# Designing a nanobody against a polymer-forming cytoskeletal protein

Target, a polymer-forming cytoskeletal protein from Spirochaetota: MKEEKMSITNLEQDVLFKGKLKFKDTILSVKGKIEGVVESQNGKVIVENEGSIEGMMKSEVFENHGLFKGDAEIYKDCTLFSGSKIDGKIKVKSIMVEKGAVLNGTCQMEK

Starting nanobody, numbered sequentially along the chain: QVQLQESGGGLVQAGGSLRLSCAASGNTDGISSMGWYRQAPGKEREFVAGIYRSVTEYADSVKGRFTISRDNAKNTVYLQMNSLKPEDTAVYYCAAYDFLDDYEYWGQGTQVTVSS

Predicted complex (target, then binder):
Amino acid sequence: MKEEKMSITNLEQDVLFKGKLKFKDTILSVKGKIEGVVESQNGKVIVENEGSIEGMMKSEVFENHGLFKGDAEIYKDCTLFSGSKIDGKIKVKSIMVEKGAVLNGTCQMEK
Amino acid sequence: QVQLQESGGGLVQAGGSLRLSCAASGNTDGISSMGWYRQAPGKEREFVAGIYRSVTEYADSVKGRFTISRDNAKNTVYLQMNSLKPEDTAVYYCAAYDFLDDYEYWGQGTQVTVSS
């Protein structure tokens, strides 16, 4: 059984963050808006329904329920949920796309 | 491979204006951001301006005087330089960054000389 990550950093809905956000192996939940760079070594990024990221991102796991615009590398699992949108380029090892999700751009699979 | 070609440099009097251009060619689909750096003799190369999608960034020393813009149809980035000062004298380099492959591309540079 894989170790579950219990710590969550929440960027609330009324927050606009501009800059670079780095973390190691916890969960970042985005309900607001990030403009910039998000990087984690073994962490998880969740963009919630009303949330968005515009910029560059690297993480181990990415779950998108909202909007991502830019360039991303996801080292393990990327999930695009119904109603979500990606506009840009992603590089992933594994991707699951729910019916109704939109990927406008490119998806490059890692071997 | 990406090739970057700068143009628009030259000699201008203080208070004048110049517009630099940088055309990207080759496999440009991987480029995430583009920008300008400059290097005066005996100094380290320093950031001037950058652009990534709709987001722009400027060094404090050029804010309000320089404007970066991008023509995606031509794969070209511009640097409009107004109210030029002698301290703006430098070789200006175009740079492009491929975030996913973590690779930087550099132009050959174009000389800007601002006389008093």

All structures here are models, and every effect on binding is computed from them rather than measured.

## Mutant 1

Q: The starting nanobody is the first template, the design to beat. What does Y52L+R53K in CDR2 do?

A: Predicted binding is reduced. In the template, Y52 hydrogen-bonds to target G55 and D71, and R53 forms a salt bridge with target E54. Leucine lacks the hydroxyl and lysine is shorter than arginine, but the mutant has no reliable pose to show what matters.

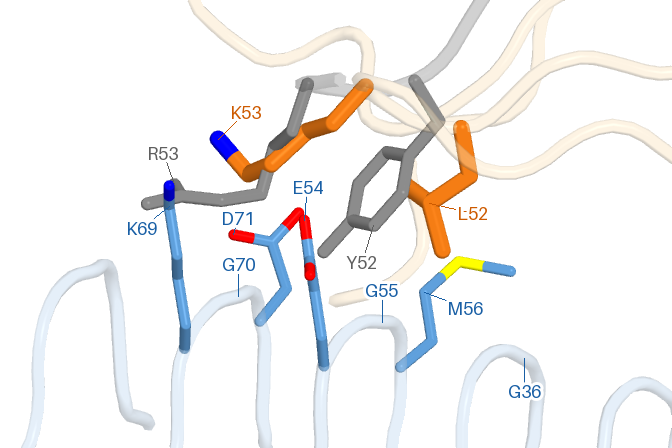
Y52L+R53K near target E54, G55 and D71, with old side chains gray, new ones orange and target residues blue. Dashes in these pictures mark polar contacts in a single prediction; the text counts only contacts that most of the models share.

## Mutant 2

Q: How does S33A+R53I, spanning CDR1 and CDR2, compare?

A: It scores above the template and replaces it. I53 trades the salt bridge for packing against target E54, G55, K69 and G70. Binder S54 gains a backbone hydrogen bond to target E54, while Y52 loses its hydrogen bonds. Neither residue at 33 makes steady contact, but the substitutions' effects cannot be separated.

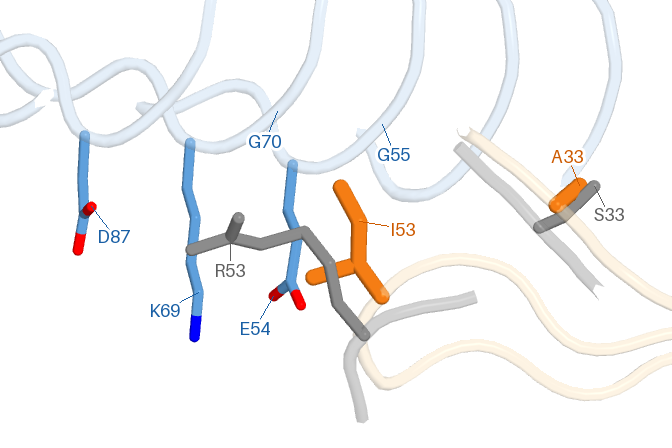
S33A+R53I, with target E54, G55, K69 and G70.

## Mutant 3

Q: What follows from F99V in CDR3?

A: Computed binding goes down. F99 lies against target M56, M57, K58 and D71. The mutant's placement is uncertain, but valine is probably too small to cover the same surface.

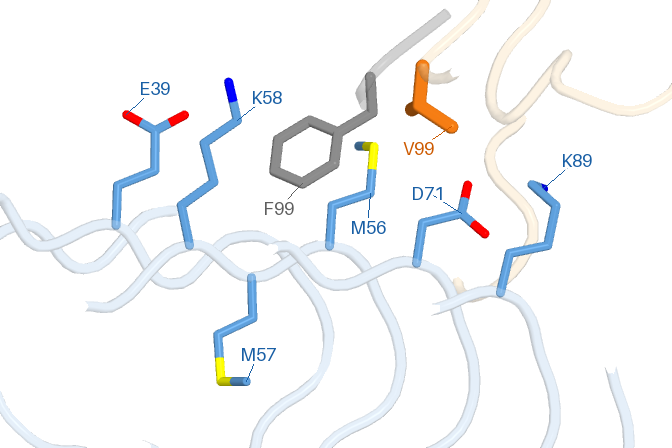
F99V laid onto the template's pose, beside target M56, M57, K58 and D71.

## Mutant 4

Q: Where does I53L+L100R rank?

A: Lower, and without a dependable pose. Leucine changes the branching beside target G55 and G70. In CDR3, L100 rests on target D71, A72, E73, K89 and K91, where arginine might meet repulsion from the lysines. Either substitution could be responsible.

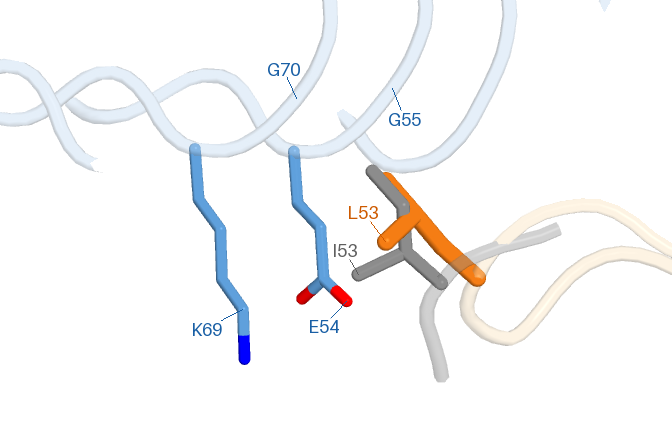
I53L near target E54, G55, K69 and G70.

## Mutant 5

Q: What does G30E in CDR1 do?

A: Predicted binding is essentially unchanged, so the template stays. Like glycine, the glutamate only grazes target K89 and forms no salt bridge. Binder D29 gains a backbone hydrogen bond to that lysine, while L100 loses contact with target E73.

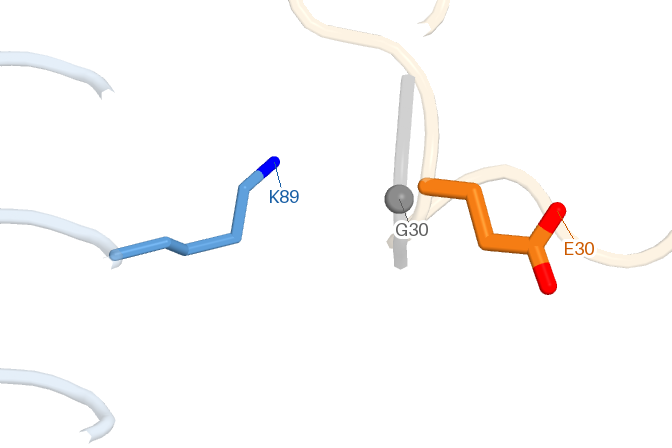
G30E beside target K89.

## Mutant 6

Q: How does I53E+F99I fare?

A: It comes out far behind in the prediction, with no trustworthy pose. Plausibly, the new acid is unwelcome near target E54, and isoleucine cannot replace the flat ring against target M56 and K58.

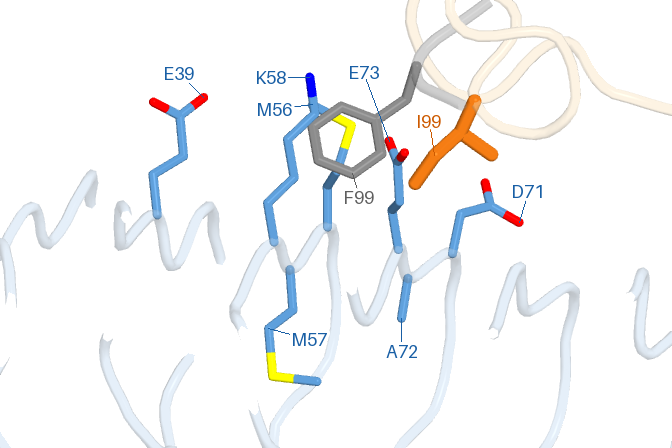
F99I near target M56, M57, K58 and D71.

## Mutant 7

Q: What happens with E57L+Y97L, in CDR2 and CDR3?

A: Computed binding goes up, making this the template. Neither original residue makes steady contact. Now L57 packs against target K18, G19 and K20, and L97 brushes target M56. Binder A33 also reaches M56 and Y52 hydrogen-bonds to target K20, though I53 leaves target E54 and K69. Lysine's long hydrocarbon stem can suit leucine, so the added nonpolar contact may explain the pair's gain.

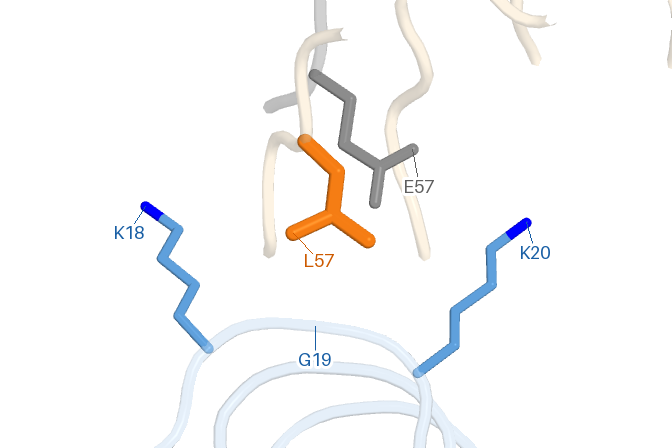
E57L beside target K18, G19 and K20.

## Mutant 8

Q: What is the effect of S32M+F99Y?

A: The mutant scores far below the template and cannot be placed reliably. Methionine adds bulk where CDR1's S32 skims target M56 and D71. Tyrosine adds a hydroxyl to the ring lying against target M56 through K58. Either might crowd the interface.

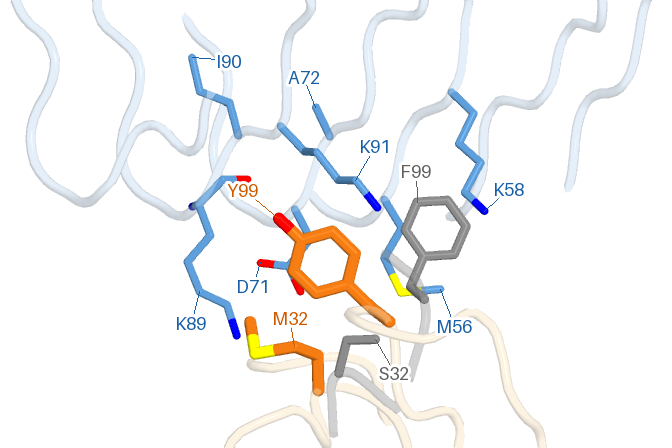
S32M+F99Y laid onto the template's pose, near target M56, K58 and D71.

## Mutant 9

Q: How does D102E in CDR3 compare?

A: It ranks lower. Both acids form a salt bridge with target K58 and sit near the like-charged target E73. Glutamate adds packing against K58, while binder I53 loses contact with target M56. These small shifts do not clearly explain the drop.

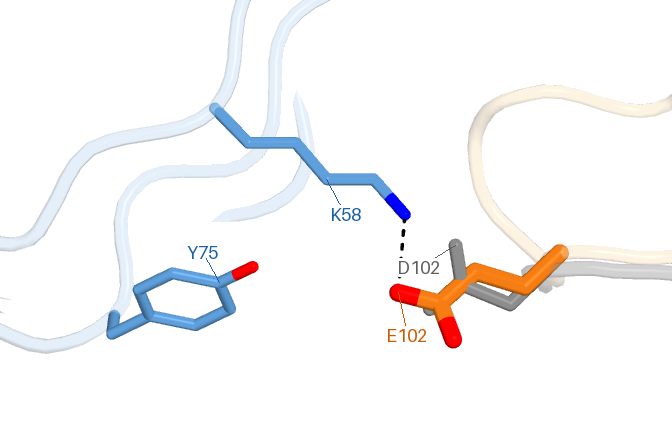
D102E with target K58 and Y75.

## Mutant 10

Q: What does L57I+D102S do?

A: Predicted binding is reduced. I57 loses leucine's hold on target K18 through K20, and binder Y52 also leaves K20. S102 avoids the like charge of target E73 but exchanges the salt bridge to target K58 for a hydrogen bond. Both losses may contribute.

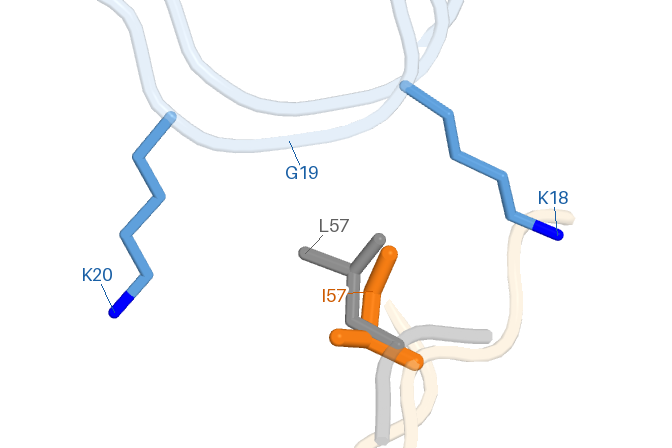
L57I near target K18, G19 and K20.

## Mutant 11

Q: How does D29E+S32R in CDR1 fare?

A: It scores below the template. R32 gains a salt bridge with target D71 but brings positive charge close to target K89. E29 loses aspartate's faint contact with K89, and binder Y52 leaves target K20. Together these costs seem to outweigh the bridge.

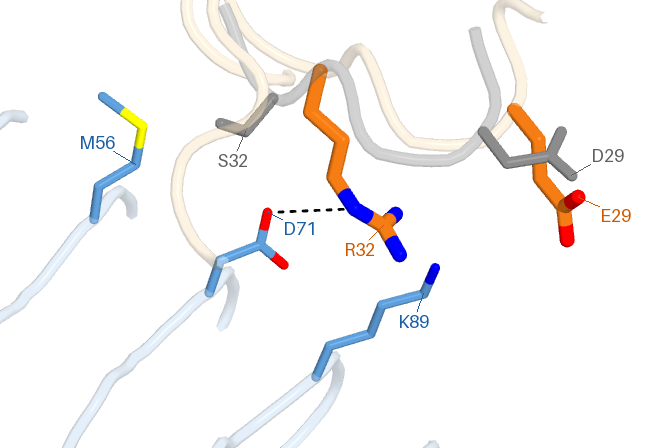
D29E+S32R with target M56, D71 and K89.

## Mutant 12

Q: What follows from Y52D?

A: Computed binding goes down sharply, and no reliable pose emerges. Y52 hydrogen-bonds to target K20 and covers target V37 and M56. A short, charged side chain is probably a poor match for those two hydrophobic residues.

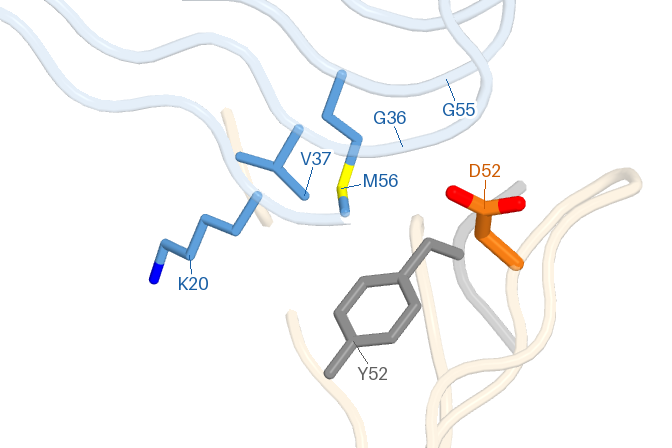
Y52D near target K20, V37 and M56.

## Mutant 13

Q: Where does S54G+F99L rank?

A: Far lower, with its placement unresolved. Glycine removes the CDR2 hydroxyl that hydrogen-bonds to target E54, and leucine removes the ring against target M56 through K58. Every replacement of F99 so far accompanies a drop, although only valine is tested alone.

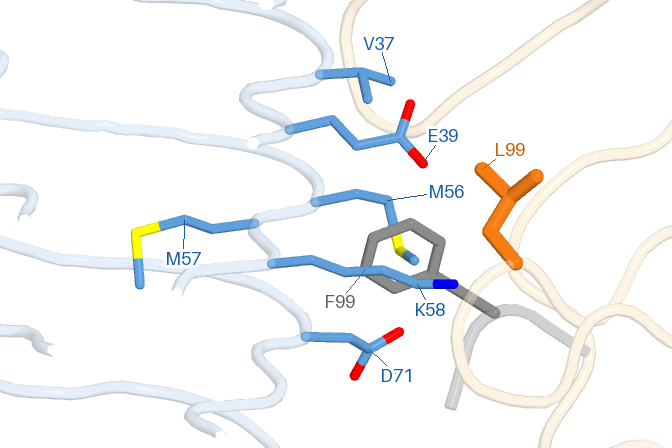
F99L near target V37, M56, M57 and K58.

## Mutant 14

Q: What does Y52L+I53R do?

A: It scores about level with the template, which is retained. L52 gives up target K20 and V37 but lies against target G55 and M56, while R53 rests on target K69 and G70. Binder L97 settles against M56 as L57 loses target G19 and K20. The exchanges appear to balance.

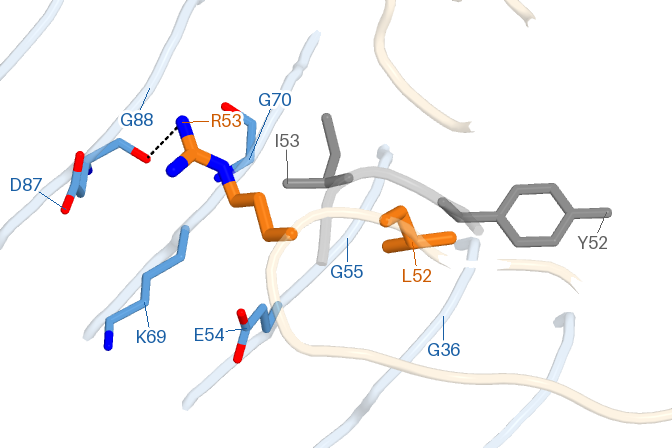
Y52L+I53R with target G55, K69 and G70.

## Mutant 15

Q: How does I53R+L57I compare?

A: It comes out behind in the prediction. R53 touches target G70 and hydrogen-bonds to the backbone of target D87. As in mutant 10, I57 makes no steady contact and binder Y52 leaves target K20. The repetition suggests that isoleucine's branch near the backbone fits poorly at 57.

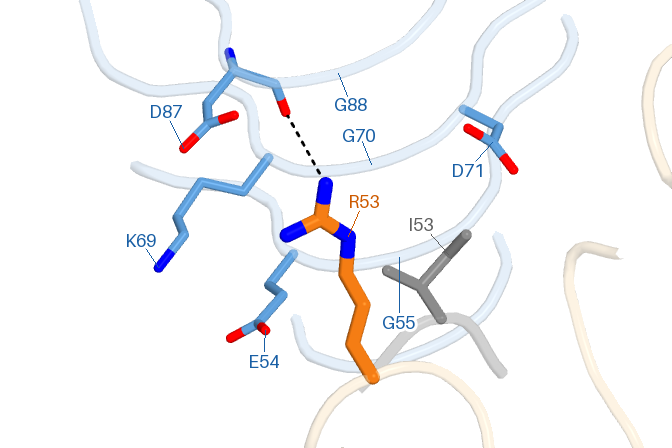
I53R near target G70 and D87.

## Mutant 16

Q: What happens with Y52I?

A: Predicted binding is improved, and this becomes the template. I52 gives up the hydrogen bond to target K20 and nestles against target G36, G55 and M56. Glycines leave the backbone exposed, which may suit a compact hydrophobic side chain. Binder S32 now packs against M56, S54 regains its backbone hydrogen bond to target E54, and I53 shifts toward target K69.

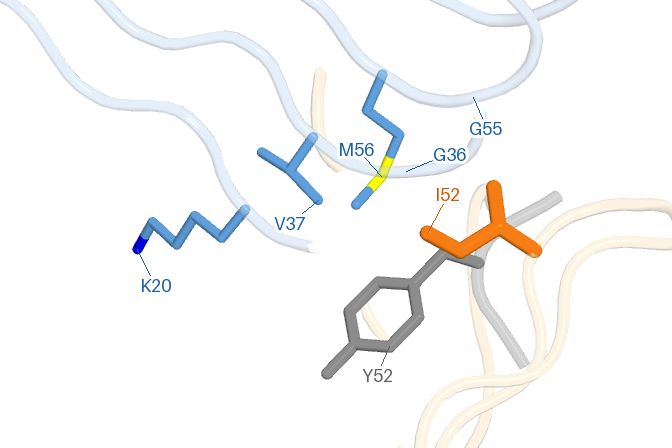
Y52I beside target G36, G55 and M56.

## Mutant 17

Q: What is the effect of I53R+D101Y?

A: The mutant ranks higher and is carried forward. R53 lies along target K69 and G70 and forms a salt bridge with target D87, rather than E54 as at the start. In CDR3, Y101 trades a salt bridge with target K91 for packing against it and a hydrogen bond to target Q108. Binder F99 leaves target D71 and reaches target V37 and E39. Earlier I53R mutants bring no gain, so the credit stays with the pair in this setting.

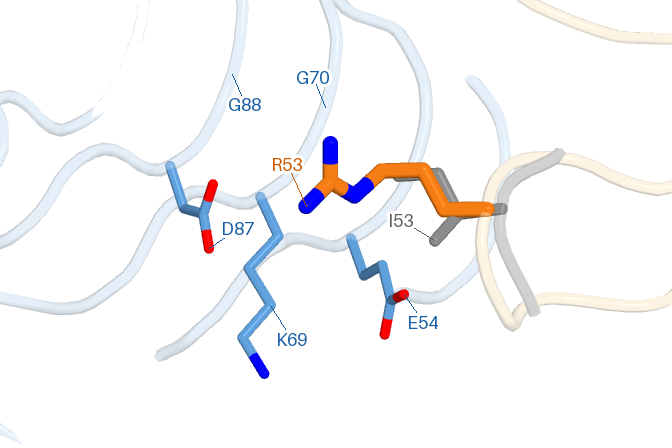
I53R near target K69, G70 and D87.

## What the target wants

Mutant 17 is the best design overall. It carries S33A+Y52I+E57L+Y97L+D101Y, with position 53 back to arginine. It scores far above the start, though its modelled interface is only moderately certain.

Final sequence: QVQLQESGGGLVQAGGSLRLSCAASGNTDGISAMGWYRQAPGKEREFVAGIIRSVTLYADSVKGRFTISRDNAKNTVYLQMNSLKPEDTAVYYCAALDFLYDYEYWGQGTQVTVSS

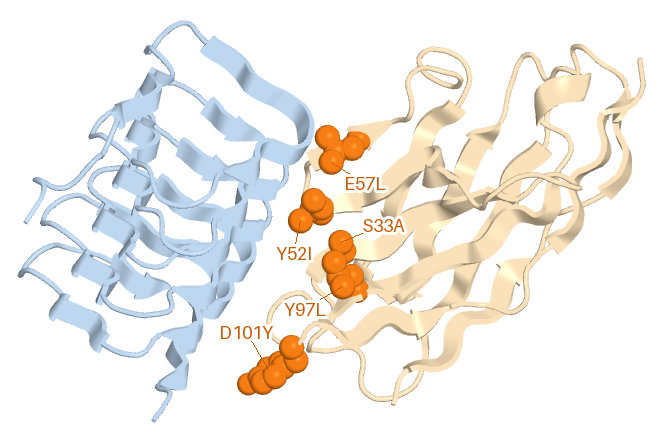
The final complex, with the target pale blue, the binder pale orange and side chains that differ from the start as orange spheres.

The predictions favor nonpolar cover around target M56, supplied by binder A33, I52, L97 and especially F99. Position 52 does best with isoleucine and 99 with phenylalanine. Leucines at 57 and 100 extend the packing to target K18 and K89.

Around this core, the favored design places polar partners: binder S32 with target D71, S54 with target E54, R53 with target D87, Y101 with target Q108 and D102 with target K58. Position 53 accepts isoleucine or arginine, depending on its surroundings.

The predictions argue against aspartate at 52, valine at 99 and glutamate at 102. From paired substitutions, they also caution against other replacements of F99, isoleucine at 57, bulk at 32, an acid at 53, glycine at 54 and arginine at 100. A new salt bridge does not by itself ensure better predicted binding, since the neighboring charges and packing also appear to count.